# Mutating a minibinder against an XRE family transcriptional regulator

The starting design is a 73-residue minibinder that lays its second and third helices against a helical stretch of its target, an XRE family transcriptional regulator.

Starting design: STTTAIIREAYRLIERVRRRKRAREQQQGAGAPPTAEEEEAKSELLQFLIANKEPLEEALENEEFLDDLEEVL

Target: MSVQEAIQTLEEERFKFSLHLKKKRLKPRMLAPVIGKSESYVRQLLSGAATGDAAKEHLDKLFKFTDYNGEGWL

Computed backbone of the complex, before any changes:
């Protein structure tokens, strides 16, 4: 797998979660209290700008809260 | 309009995924894992949506369109 293919795969996984949130009518501001963070931080998680172990733990909480069973990107 | 053409193309790409899924199901059964061709079609659809997210903003709030996407992705 090339670096470009890996980047596309992660981009696609992030986009699929964004579709899941749209289907459930969940906006970033509604997710912020779930993980005790700002709306801006949630947007950084969803865009892939936030990384590291803490970001992965926060994203996993959002997956559980929203009942998302797809692949993550962190 | 440009938005209408983009939605029309999105549905063309959705149909390509459906055709690949039906072909897989007929050849290997409904429980078989996706083929490489089916995964490629899914990736092509996703890349198109990502590239056109802004003109698709309203469509991506439409429940019927989201249902069609969920079915194939």
């Amino acid at each position: 797998m090339s670096v470009q293919e890996a980047i596309q795969t992660l981009e696609e996984e992030r986009f699929k979660f964004s579709l899941h949130l749209k289907k459930k009518r969940l906006k970033p501001r509604m997710l912020a209290p779930v993980i005790g963070k700002s709306e801006s931080y949630v947007r950084q998680l969803l865009s892939g700008a936030a990384t590291g172990d803490a970001a992965k733990e926060h994203l996993d909480k959002l997956f559980k809260f929203t009942d998302y069973n797809g692949e993550g990107w962190l | 309009s440009t938005t209408t053409a983009i939605i029309r193309e999105a549905y063309r790409l959705i149909e390509r995924v459906r055709r690949r899924k039906r072909a897989r199901e007929q050849q290997q059964g409904a429980g078989a894992p996706p083929t490489a061709e089916e995964e490629e079609a899914k990736s092509e659809l996703l890349q198109f949506l990502i590239a056109n997210k802004e003109p698709l903003e309203e469509a991506l709030e439409n429940e019927e369109f989201l249902d069609d996407l969920e079915e194939v992705l």

On binder helix 2, Leu49, Ile50 and Lys53 gather around target Phe15, while Ser43 and Gln47 hydrogen-bond to target Glu12. Farther along, binder Glu61 forms a salt bridge with target Lys22, and Asp67 and Glu70 of binder helix 3 pair with target Lys23.

Nothing here is measured: all structures and outcomes are computed predictions. Each variant is built on and compared with the incumbent, the best design so far. Mutated residues always belong to the binder.

## 1. Positions 60 and 61

This variant has glycine in place of Leu60 and arginine in place of Glu61, both helix 2 contacts of target Lys22. Is it predicted to bind less well than the starting design?

Result: Yes, far less well, and the starting design stays. No reliable binding arrangement emerges. Glycine may loosen the helix and arginine may repel the lysine, but their effects cannot be separated.

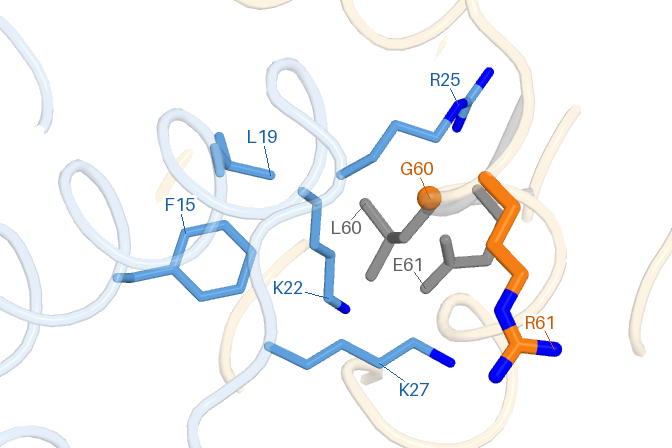
Gly60 and Arg61 near target Phe15, Leu19, Lys22, Arg25 and Lys27, with old side chains gray, new ones orange and target residues blue. Here and below, any dashes link polar atoms that lie close in one sampled model; a bond that most other predictions lack is treated as absent in the text.

## 2. Positions 2 and 14

Thr2 and Ile14, in helix 1, make no lasting target contact. What happens to binding with phenylalanine in place of Thr2 and lysine in place of Ile14?

Result: Predicted binding improves, and both mutations carry forward. Neither new residue engages the target, although binder Leu46 gains contact with target Phe15. The benefit is presumably indirect.

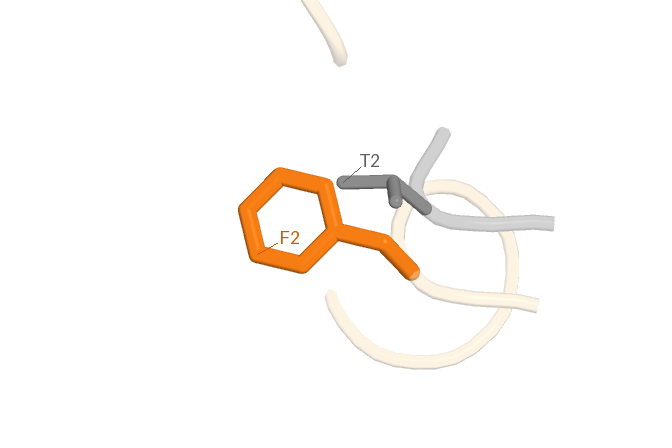
Phenylalanine in place of Thr2, with no target residue near enough to show.

## 3. Positions 43 and 60

Ser43 hydrogen-bonds to target Gln8 and Glu12 in the incumbent, while Leu60 grazes target Phe15, Leu19 and Lys22. With tryptophan in place of Ser43 and phenylalanine in place of Leu60, is predicted binding up, down or flat?

Result: Sharply down. Both rings rest against the same neighbors, but position 43 loses its hydrogen bonds. Added bulk seems a poor substitute for them, though either mutation could be responsible.

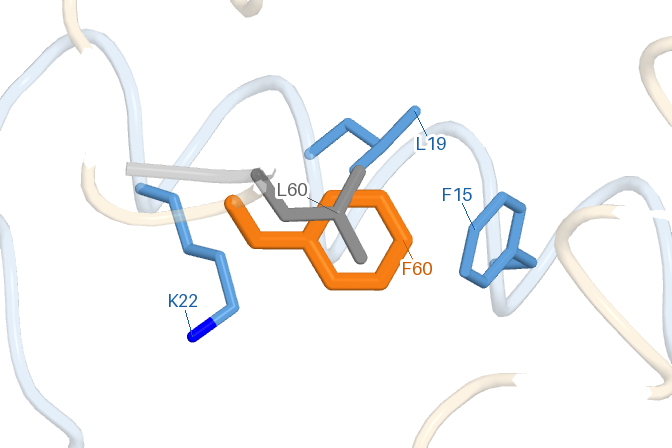
Phenylalanine in place of Leu60, beside target Phe15, Leu19 and Lys22.

## 4. Positions 46 and 73

Leu46, in helix 2, lies against target Glu12, Phe15 and Lys16, and the terminal Leu73 brushes target Lys16 and Leu19. Is tryptophan in place of Leu46, with isoleucine in place of Leu73, bad news for binding?

Result: Yes, the prediction is very bad news. The binder's placement becomes uncertain, perhaps because tryptophan is too large for the leucine's space.

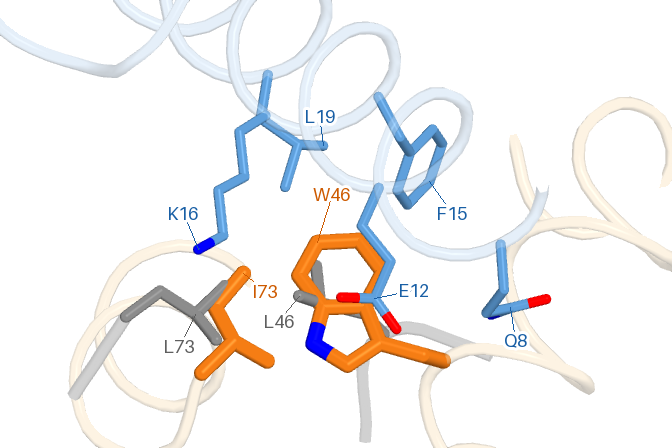
Trp46 and Ile73 with target Gln8, Glu12, Phe15, Lys16 and Leu19.

## 5. Positions 6 and 20

Neither Ile6 nor Arg20, in helix 1, consistently touches the target. Does leucine in place of Ile6, with alanine in place of Arg20, compromise recognition?

Result: Yes, modelled recognition suffers. The new residues remain off the interface, yet binder Gln47 loses its packing against target Gln8, as does binder Lys53 against target Phe15. The contacts do not reveal why.

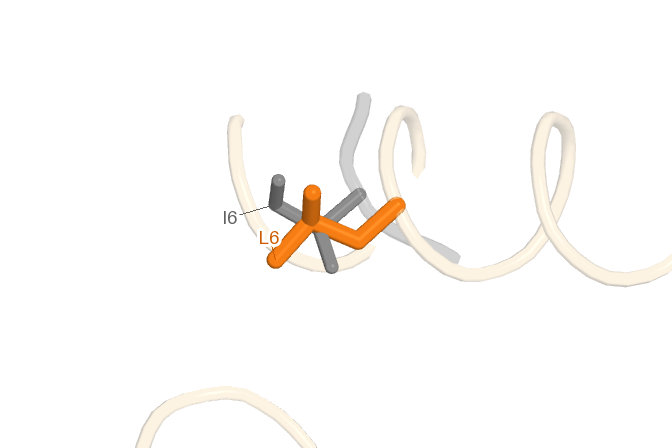
Leucine in place of Ile6, with no target residue close enough to draw.

## 6. Positions 46 and 60

Leu46 meets target Glu12, Phe15 and Lys16, while Leu60 skims target Phe15, Leu19 and Lys22. Is tyrosine in place of Leu46, with methionine in place of Leu60, expected to be affinity-enhancing, affinity-reducing or neutral?

Result: Strongly affinity-reducing, as computed. Tyr46 keeps the same partners, Met60 settles against target Leu19 and Lys22, and binder Glu61 gains a salt bridge to target Lys27. These contacts leave the loss unexplained.

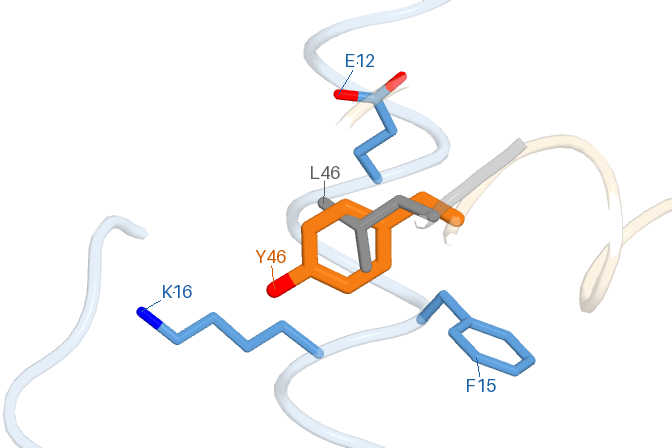
Tyrosine in place of Leu46, beside target Glu12, Phe15 and Lys16.

## 7. Positions 47 and 60

Gln47 touches target Gln8 and hydrogen-bonds to target Glu12, whereas Leu60 makes only glancing contact. With leucine in place of Gln47 and methionine in place of Leu60, does the variant bind less well than the incumbent?

Result: Yes, it is predicted to bind far less well, and it finds no dependable position. Leucine's side chain cannot hydrogen-bond, a plausible cause, though methionine may contribute.

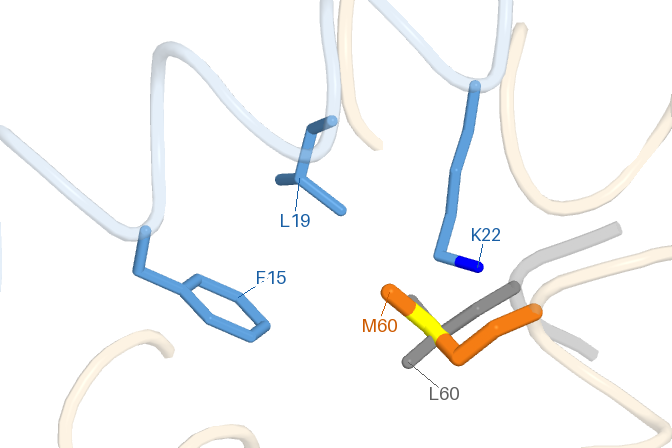
Methionine in place of Leu60, near target Phe15, Leu19 and Lys22.

## 8. Position 46

Leu46 sits among target Glu12, Phe15 and Lys16. What happens with tyrosine in place of Leu46 as the only mutation?

Result: Predicted binding gets much weaker, so tyrosine alone suffices for a large loss. It retains those neighbors, while binder Leu60 gains packing against target Lys22 and binder Glu61 pairs with target Lys27. The contacts offer no explanation, but all the tyrosine and tryptophan variants here suggest that large aromatic rings fit poorly.

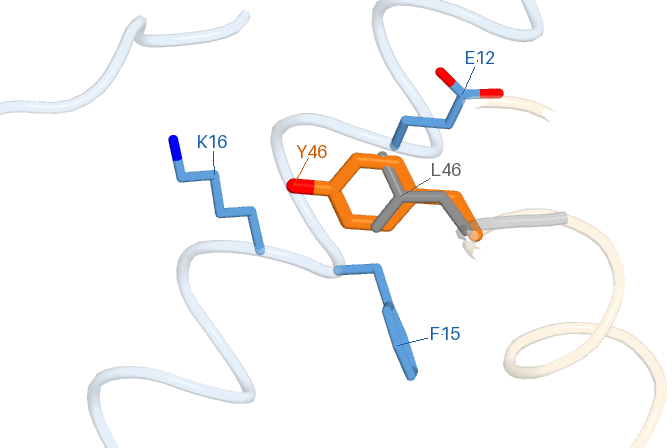
The Tyr46 mutation with target Glu12, Phe15 and Lys16.

## 9. Position 50

Ile50, in helix 2, nestles against target Glu11, Glu12 and Phe15. Up, down or flat: where does computed binding go with asparagine in place of Ile50?

Result: Far down, with no convincing complex. A small polar amide probably cannot replace isoleucine's hydrophobic surface against the phenylalanine ring and the glutamates' carbon stems.

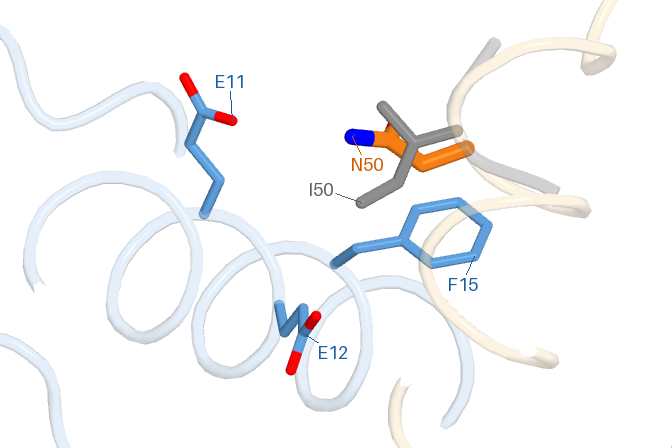
Asparagine in place of Ile50, beside target Glu11, Glu12 and Phe15.

## 10. Positions 49 and 61

Leu49 leans on target Phe15, and Glu61 pairs with target Lys22. Is histidine in place of Leu49, with leucine in place of Glu61, bad news for predicted binding?

Result: Yes, very bad news. The bound arrangement is too uncertain to interpret. One mutation makes a hydrophobic contact more polar and the other removes a salt-bridging charge, so either could be costly.

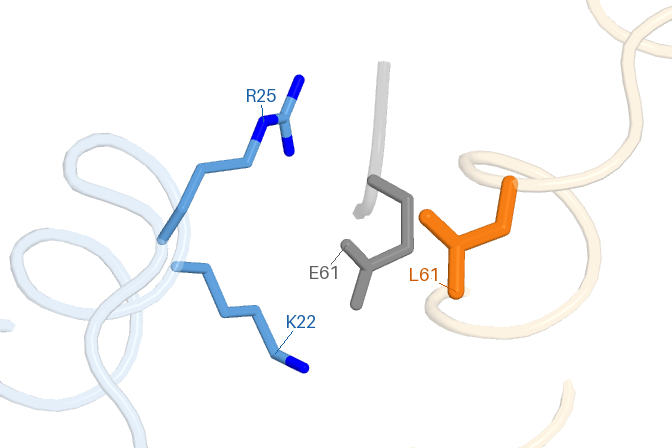
Leucine in place of Glu61 near target Lys22 and Arg25, with the variant overlaid on the incumbent's pose.

## 11. Position 47

Gln47 rests against target Gln8 and hydrogen-bonds to target Glu12. Does asparagine in place of Gln47 compromise recognition?

Result: Yes, predicted recognition is severely compromised. Asn47 touches and hydrogen-bonds to target Gln8, but the bond to Glu12 is gone. Asparagine offers the same amide on a chain one carbon shorter, so reach appears to matter.

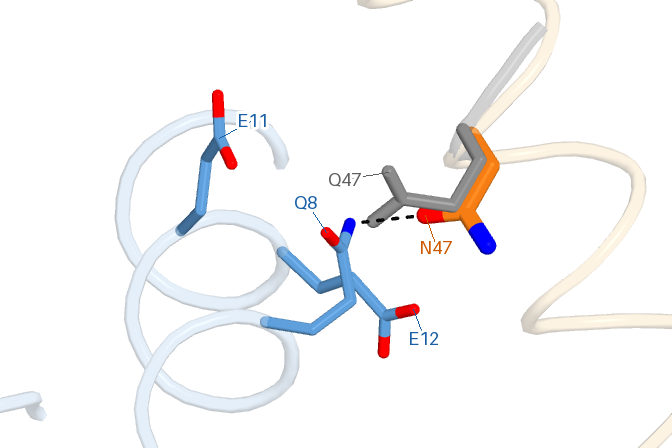
Asparagine in place of Gln47, with target Gln8, Glu11 and Glu12.

## 12. Position 63

Glu63, at the beginning of helix 3, has no persistent target contact. Does proline in place of Glu63 class as affinity-enhancing, affinity-reducing or neutral?

Result: Affinity-enhancing in the prediction, and Pro63 joins Phe2 and Lys14 in the incumbent. It only grazes target Arg25. Proline often suits a helix's first turn, so it may help by steadying the backbone.

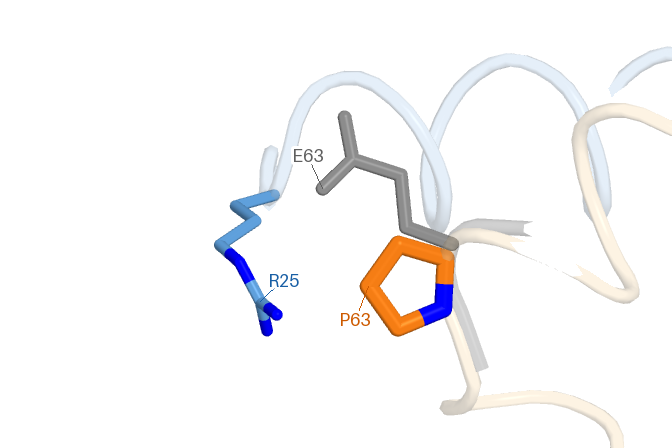
Proline in place of Glu63, near target Arg25.

## 13. Positions 61 and 66

Glu61 bridges to target Lys22, and Leu66, in helix 3, lies along target Lys22 and Lys23. With proline in place of Glu61 and lysine in place of Leu66, does the variant bind less well than the incumbent?

Result: Yes, modelled binding is far weaker, with no trustworthy placement. Proline removes the charge and may distort helix 2, while the new lysine may repel the target's lysines.

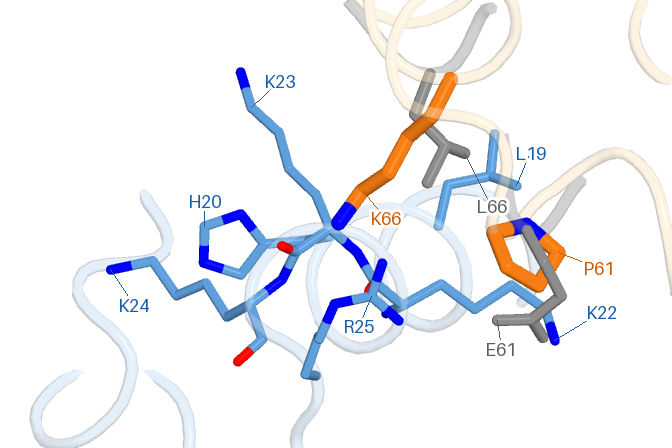
Pro61 and Lys66, overlaid on the incumbent's pose, near target Leu19, His20, Lys22, Lys23, Lys24 and Arg25.

## 14. Position 66

Leu66 contacts target Lys22 and Lys23. What happens to binding with tyrosine in place of Leu66?

Result: It is predicted to weaken greatly, and no clear docking arrangement emerges. Together with the lysine variant, this suggests a need for a compact nonpolar side chain against the target lysines' carbon chains.

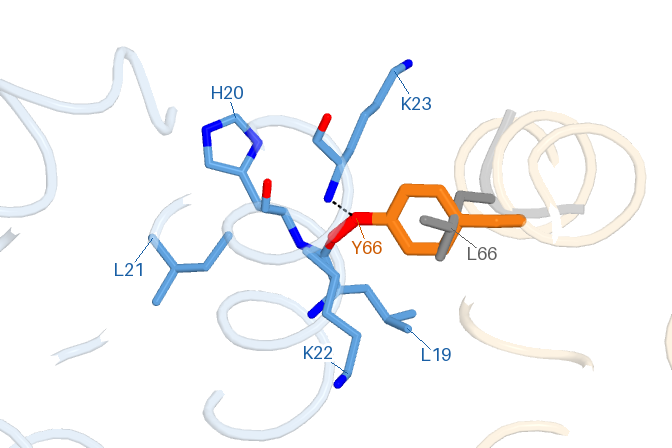
Tyrosine in place of Leu66, beside target Leu19 through Lys23.

## 15. Position 50

Ile50 touches target Glu11, Glu12 and Phe15. Is predicted binding up, down or flat with valine in place of Ile50?

Result: Down. Val50 keeps target Glu12 and Phe15 but loses Glu11. Binder Ser43 and Gln47 lose their hydrogen bonds to target Glu12, and Gln47 its packing against target Gln8, although binder Leu60 gains contact with target Phe15. Given the larger drop with asparagine, both size and hydrophobicity seem to count.

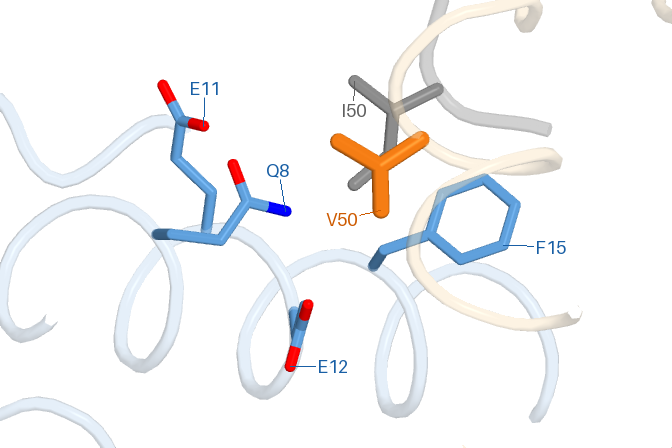
Valine in place of Ile50, with target Gln8, Glu11, Glu12 and Phe15.

## 16. Positions 40 and 70

Glu40, in helix 2, makes no regular target contact, while Glu70 lies against target Lys23 and forms a salt bridge with it. Is alanine in place of Glu40, with leucine in place of Glu70, bad news for binding?

Result: No, the prediction is good news, and both mutations are kept. Leu70 still touches target Lys23 without the salt bridge, and binder Leu66 gains contact with target Leu19. Nonpolar packing may outweigh the lost charge pair, but neither mutation is tested alone.

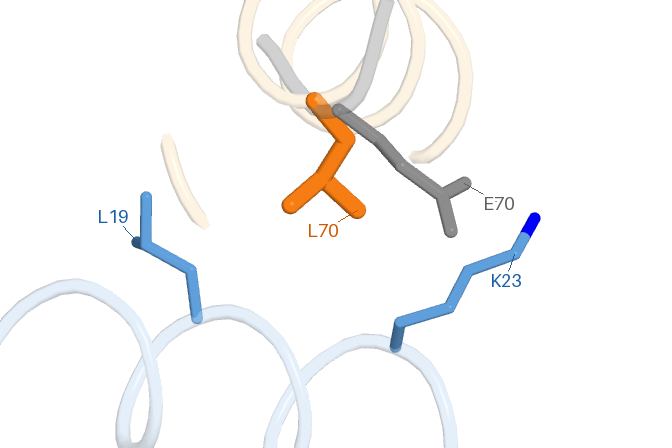
Leucine in place of Glu70, near target Leu19 and Lys23.

## The final design

The best design overall is variant 16, carrying Phe2, Lys14, Ala40, Pro63 and Leu70. It is predicted to bind far better than the starting design, with a confidently modelled interface.

Final sequence: SFTTAIIREAYRLKERVRRRKRAREQQQGAGAPPTAEEEAAKSELLQFLIANKEPLEEALENPEFLDDLLEVL

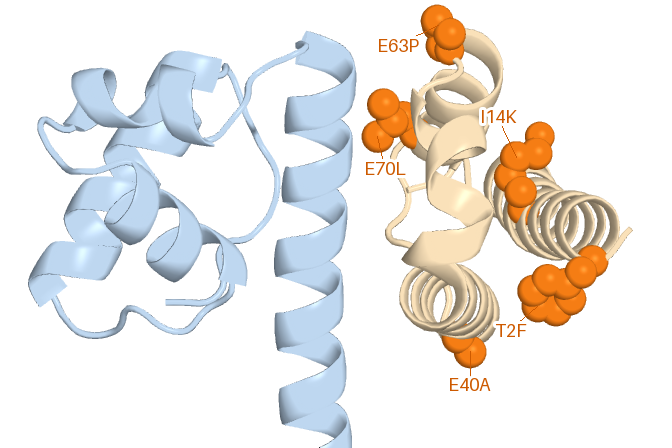
The whole final complex, with the target pale blue, the binder pale orange and side chains that differ from the start as orange spheres.

## What this target wants

The predictions favor medium-sized aliphatic side chains around target Phe15: binder Leu46, Ile50 and, less certainly, Leu49. Target Glu12 is best served by hydrogen-bond donors that reach it, notably binder Gln47 and probably Ser43.

Around target Leu19, Lys22 and Lys23, the favored design combines nonpolar Leu60, Leu66 and Leu70 with acidic Glu61 and Asp67. Of these binder positions, only 66 is tested alone, and 67 is never varied.

The predictions argue against large aromatics at binder positions 46 and 66, a shorter side chain at 47, and a smaller or polar one at 50. Gains come from variants that preserve this core while changing its edges or more distant positions, although distant mutations can also hurt.